# Editing a nanobody against an EthD family reductase

Target, a bacterial EthD family reductase: MIQVSVMYANTPGARFDFDYYNGPHVDLVRRTLEPAGLVELRNLKGIGGGEPGSEPPYLVIGLLTFNTMEDIPNYTDLQPIIQVNEVMP

Starting nanobody, numbered sequentially along the chain: QVQLVESGGGLVQPRGSLRLSCAASGFTGSPLAVSWYRQAPGKEREMVSTIIIPLGFINYSDSVKGRFTISRDNAKNTVYLHMNSLKPEDTAVYYCNAEYPDGNPWGQGTQVTVSS

Backbone model:
Amino acid sequence: MIQVSVMYANTPGARFDFDYYNGPHVDLVRRTLEPAGLVELRNLKGIGGGEPGSEPPYLVIGLLTFNTMEDIPNYTDLQPIIQVNEVMP
Amino acid sequence: QVQLVESGGGLVQPRGSLRLSCAASGFTGSPLAVSWYRQAPGKEREMVSTIIIPLGFINYSDSVKGRFTISRDNAKNTVYLHMNSLKPEDTAVYYCNAEYPDGNPWGQGTQVTVSS
Repeated sequence: MIQVSVMYANTPGARFDFDYYNGPHVDLVRRTLEPAGLVELRNLKGIGGGEPGSEPPYLVIGLLTFNTMEDIPNYTDLQPIIQVNEVMP
Repeated sequence: QVQLVESGGGLVQPRGSLRLSCAASGFTGSPLAVSWYRQAPGKEREMVSTIIIPLGFINYSDSVKGRFTISRDNAKNTVYLHMNSLKPEDTAVYYCNAEYPDGNPWGQGTQVTVSS
């Protein structure tokens, strides 16, 4: 099982519409990716870093679950930060 | 503010080809997704193709699948719609729409006319 992490960095002055990202954008992603093998989509909103009271390093982390690596096309965009993971048993 | 400008529309004969461009200006980052829509006179706007930019997933409506191709040039902040084997039914105003973390702009549209 493969899970792709899509991470939007928390940079000074960054603006992010969380309601749009977790609503209409999710709808578009599901329509586009479910036929292509998407099993699960989960968005995480950053609320803090590792130190108490610190800012989160990422505003949003999107988690996309696929059965196999073959369902994931080649990507070339360096933003947002993308990591492809194998889910450990 | 990001602004989108479509170009490349025009009059073409059946079975002809066109390449539409959606160029972004006032750039502040990569879009989340870019979609092409079209609207024929008296019809509702319909999705033609979508690219999910961070991962490169692509979808096509059934009516254009196999004839149209969406692609992106990151260096130019431009998304293309390559239209082949055009039919009179493809006649419409074509719009691009981009999703950004902080906005969802639309272009003004470009007319495509396929003569019968």

All structures and changes in binding here come from computation, not measurement.

## CDR2 and the target helix

Problem: What does changing binder I to V at position 52 do?

Solution: It is expected to make little difference, so the starting design remains the template. Valine keeps target T32 and L33 but lets go of L28, which binder A33 picks up.

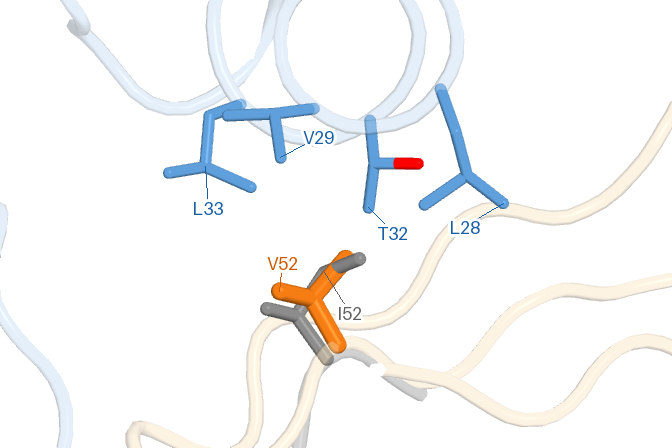
I to V at position 52, with the old side chain gray, the new one orange, and target L28, V29, T32 and L33 blue. Dashes in these pictures mark polar contacts in a single prediction; the text goes by what most predictions agree on, which may be fewer bonds.

Problem: What about I to E at position 52?

Solution: This is expected to help greatly, and the mutant becomes the template. Glutamate keeps only target L33. Binder A33 gains target L28, binder T50 and N59 form hydrogen bonds to target R31, and binder R72 loses its salt bridge to target D77. Since valine also brings the A33 contact, the new hydrogen bonds are the likelier explanation.

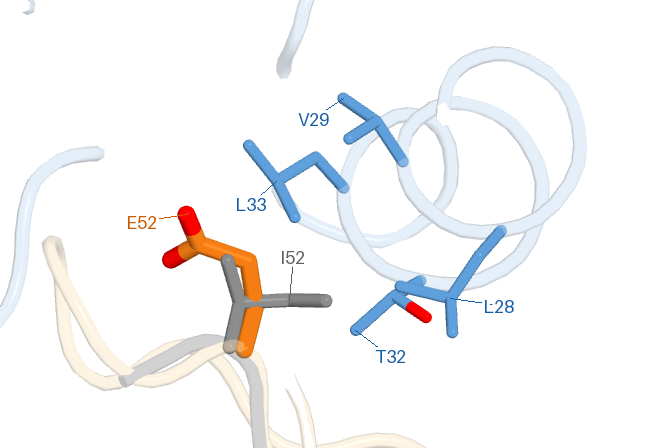
I to E at position 52, beside target L28, V29, T32 and L33.

## The loops around the aromatic and hydrophobic patches

Problem: A mutant combines L to I at position 32, F to Y at position 57 and P to L at position 101. How does it fare?

Solution: The combination is expected to hurt and is dropped. Target Y8 passes from binder residue 32 to L101, while binder Y57 loses target F66, D71, I72 and P73. Its hydroxyl may suit that largely nonpolar patch poorly, but no edit is isolated.

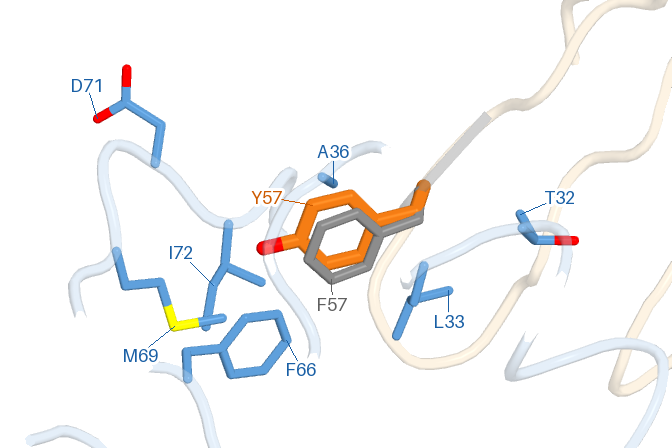
F to Y at position 57, near target L33, A36, F66 and I72.

Problem: What follows from L to F at position 32 alone?

Solution: No real change is expected, and the template stays. The ring keeps target Y8, Y21 and H25 and adds F16, and binder R72 regains target D77, without evident benefit.

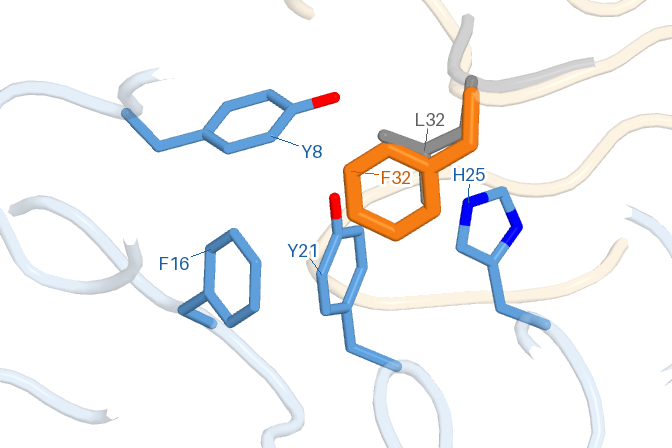
L to F at position 32, among target Y8, F16, Y21 and H25.

Problem: How do L to Y at position 32, L to S at position 55 and P to I at position 101 act together?

Solution: They are expected to hurt badly, leaving no reliable model of the complex. Serine may be too small and polar to replace binder L55 against target V4 and I82, though either accompanying edit could be responsible.

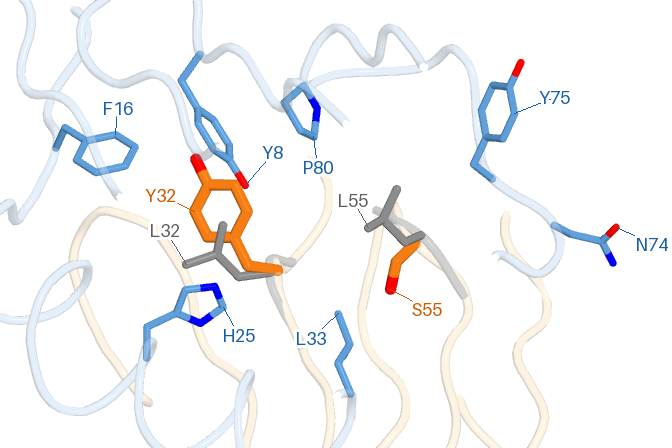
L to S at position 55 and L to Y at position 32, overlaid on the earlier pose near target Y8, F16, H25 and P80.

Problem: Does I to F at position 58 matter?

Solution: It is expected to hurt severely. Binder I58 only grazes target T32, yet the mutant cannot be placed with confidence. The contacts do not explain this.

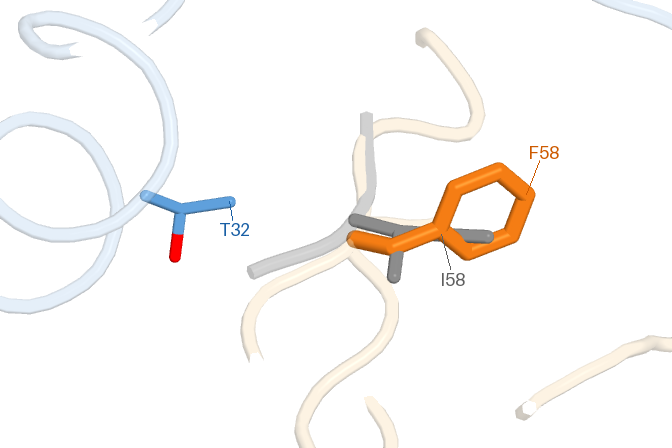
I to F at position 58, beside target T32.

Problem: Consider L to F at position 32, I to V at position 53 and N to V at position 104. What results?

Solution: Together they are expected to help, and all three enter the template. Binder F32 adds target F16, and binder V53 gives up a faint contact with target T76. Binder V104 still rests on target Y20 without asparagine's hydrogen bond, while binder E99 gains packing against target H25. F32 alone is neutral, suggesting that one or both valines contribute, perhaps jointly with it.

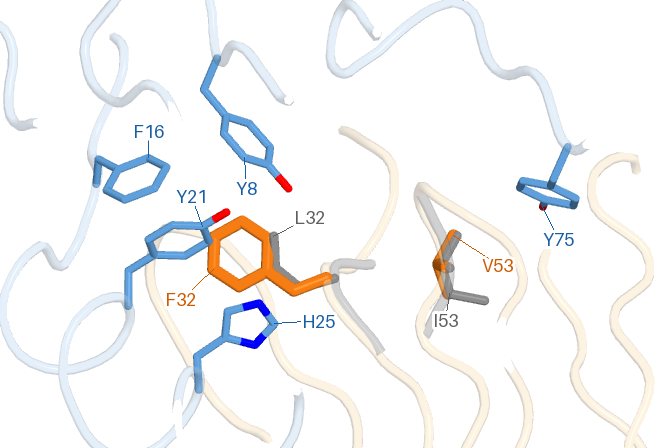
L to F at position 32 and I to V at position 53, with target Y8, F16, Y21, H25 and Y75.

Problem: What happens with P to W at position 54?

Solution: Tryptophan is expected to hurt greatly, and no dependable pose emerges. Binder P54 lies against target P80, where a bulky indole probably cannot fit.

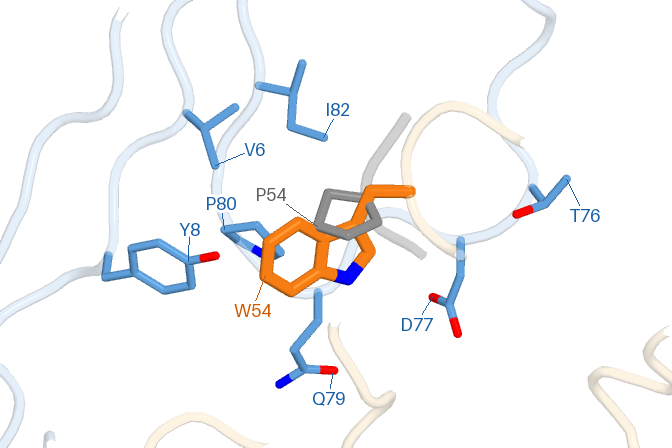
P to W at position 54, near target V6, Y8, P80 and I82.

Problem: How does A to N at position 33 fare?

Solution: It is expected to hurt sharply. Asparagine retains target L28 and adds a hydrogen bond to H25. However, binder Y37 and N59 lose their bonds to target R31, and binder E99 loses packing against target H25. The larger side chain may displace its neighbors.

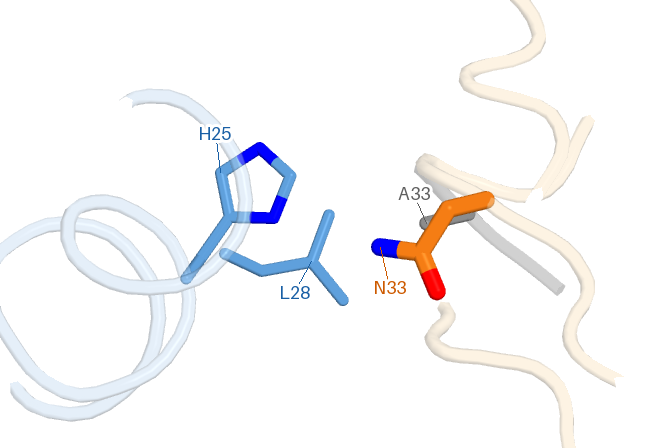
A to N at position 33, beside target H25 and L28.

Problem: What is the effect of F to I at position 57?

Solution: This edit is expected to hurt, so phenylalanine stays. Isoleucine holds target L33, F66 and P73 but loses A36, D71 and I72. A broad ring seems to cover this patch better than a short branched chain.

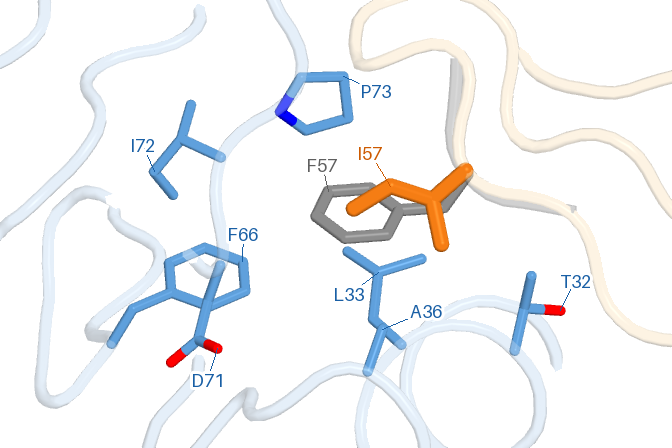
F to I at position 57, among target L33, A36, F66, I72 and P73.

## Polar contacts with target R15, D77 and R31

Problem: What does D to S at position 102 change?

Solution: Binding is expected to stay level, and the template keeps aspartate. Packing against target R15 fades to a light touch, suggesting that this contact contributes little despite the opposite charges.

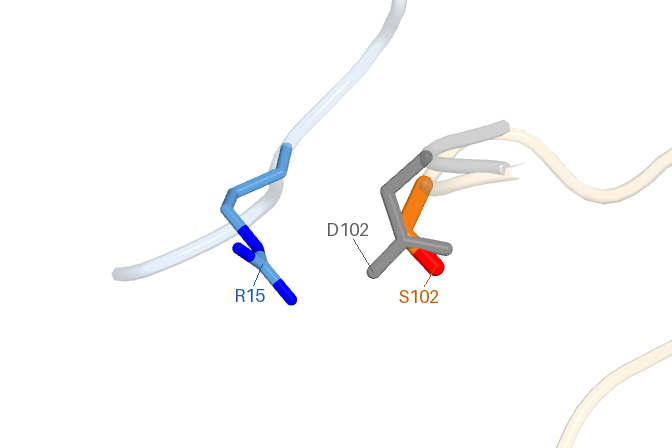
D to S at position 102, beside target R15.

Problem: And S to E at position 30?

Solution: The expected effect is negligible, and serine stays. Its hydrogen bond to target D77 gives way to a glancing contact with Q79. Binder Y37 also loses target R31, so neither bond appears essential.

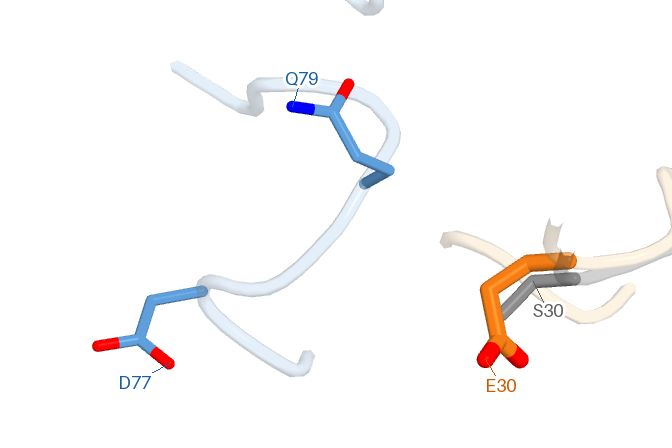
S to E at position 30, near target D77 and Q79.

Problem: How does N to W at position 59 compare with the template?

Solution: It is expected neither to help nor to hurt, and is not kept. Tryptophan retains target T32 but loses the hydrogen bond to the R31 backbone. New packing of binder M47 against target R31, and binder T50 against target T32, may compensate.

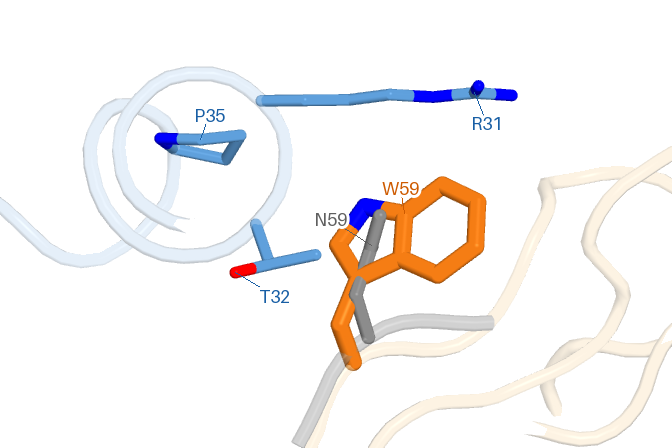
N to W at position 59, near target R31, T32 and P35.

## CDR2 beside target P80

Problem: What comes of P to G at position 54?

Solution: Glycine is expected to hurt greatly. It merely brushes target Y75, Q79, P80 and I82. Binder F57 gains helix contacts, while binder F32 and A33 lose target H25 and L28, respectively, suggesting a shifted pose. Taken with the tryptophan mutant, this points to a need for proline's compact, rigid ring.

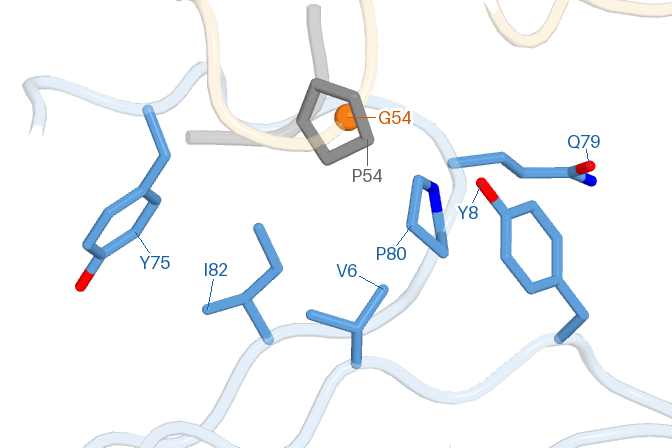
P to G at position 54, near target Y75, Q79, P80 and I82.

## Along the target helix from Y20 to L33

Problem: What does E to M at position 99 do?

Solution: It is expected to hurt severely, with no trustworthy pose. Binder E99, in CDR3, both packs against and hydrogen bonds to target Y20 and H25. Methionine has similar reach but lacks the carboxylate, which probably anchors the loop.

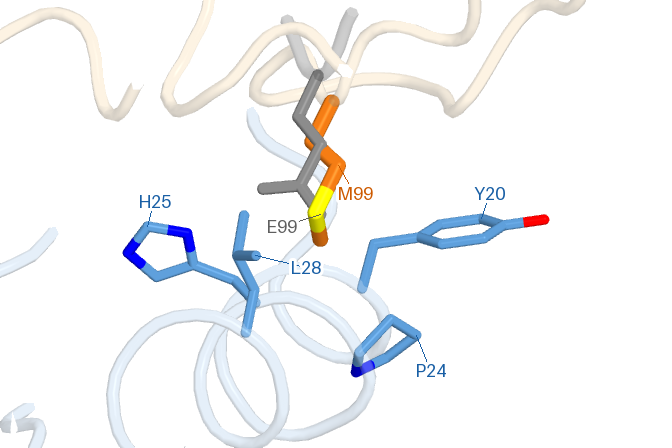
E to M at position 99, near target Y20, P24, H25 and L28.

Problem: What about E to T at position 99?

Solution: This too is expected to hurt greatly, and the binder's placement is uncertain. Threonine is polar but uncharged, and probably too short to bridge target Y20 and H25.

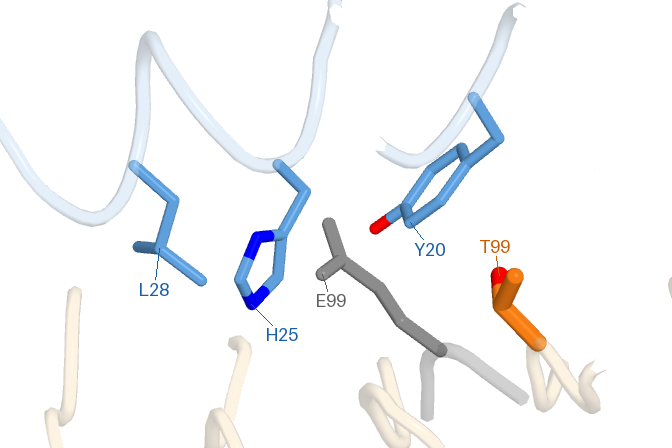
E to T at position 99, near target Y20, H25 and L28.

Problem: How does F to W at position 32 fare?

Solution: Tryptophan is expected to help and joins the template. It keeps target Y8, F16, Y21 and H25 and also reaches Y20. The larger ring system likely fills this aromatic pocket more completely.

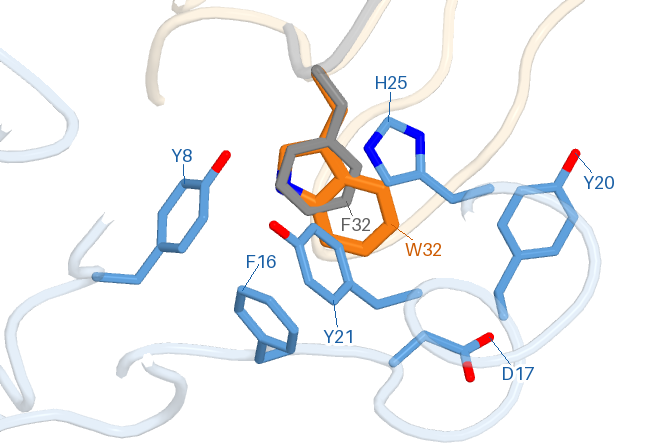
F to W at position 32, among target Y8, F16, Y20, Y21 and H25.

Problem: What follows from A to E at position 33?

Solution: The edit is expected to hurt badly. Glutamate keeps target L28 and adds hydrogen bonds to Y20 and H25, but binder E52, F57 and N59 lose target L33, I72 and R31, respectively. As with asparagine, crowding seems to outweigh the new bonds.

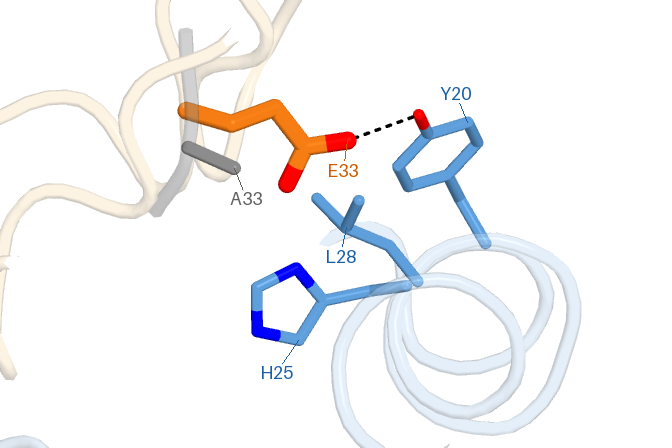
A to E at position 33, near target Y20, H25 and L28.

Problem: A mutant carries S to R at position 35, E to P at position 52 and G to S at position 56. What is the outcome?

Solution: The set is expected to hurt greatly and gives no credible complex. In the template, binder E52 rests on target L33, while binder S35 and G56 skim target L28 and P73, respectively. Added bulk or a distorted CDR2 could be responsible, but the edits cannot be separated.

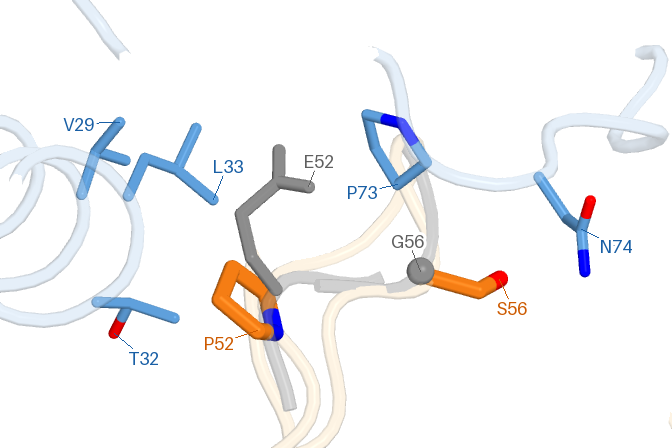
E to P at position 52 and G to S at position 56, near target T32, L33, P73 and N74.

## What this target wants

The best design overall: QVQLVESGGGLVQPRGSLRLSCAASGFTGSPWAVSWYRQAPGKEREMVSTIEVPLGFINYSDSVKGRFTISRDNAKNTVYLHMNSLKPEDTAVYYCNAEYPDGVPWGQGTQVTVSS

It carries W32, E52, V53 and V104, and is predicted to bind far better than the starting nanobody.

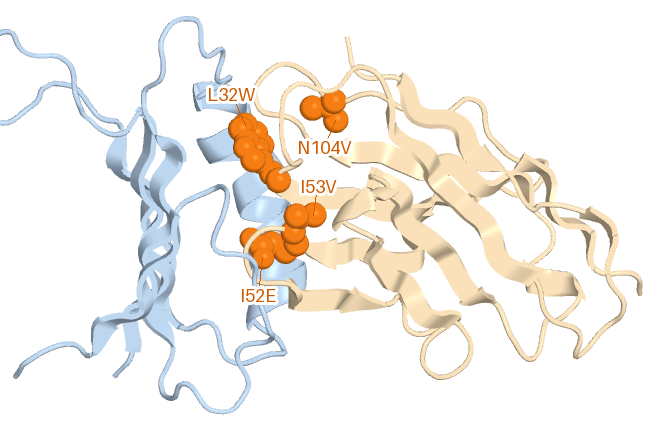
The final complex, with the target pale blue, the binder pale orange and side chains that differ from the start as orange spheres.

The predictions favor tryptophan at binder position 32, in the target's aromatic pocket, and glutamate at binder position 99, bridging target Y20 and H25. In CDR2 they favor compact P54 against target P80 and the nonpolar ring of F57 across target L33, A36, F66, I72 and P73. Binder L55 covers target V4 and I82, though its contribution is not isolated. Glutamate is preferred at binder position 52, possibly through its neighbors' contacts, while V53 and V104 have support only in combination.

Binder positions 30, 59 and 102 tolerate the edits tried. The predictions argue against larger polar residues at binder position 33, phenylalanine at 58, and giving up P54, F57 or E99. An added hydrogen bond appears to be a poor trade when it disturbs the surrounding fit.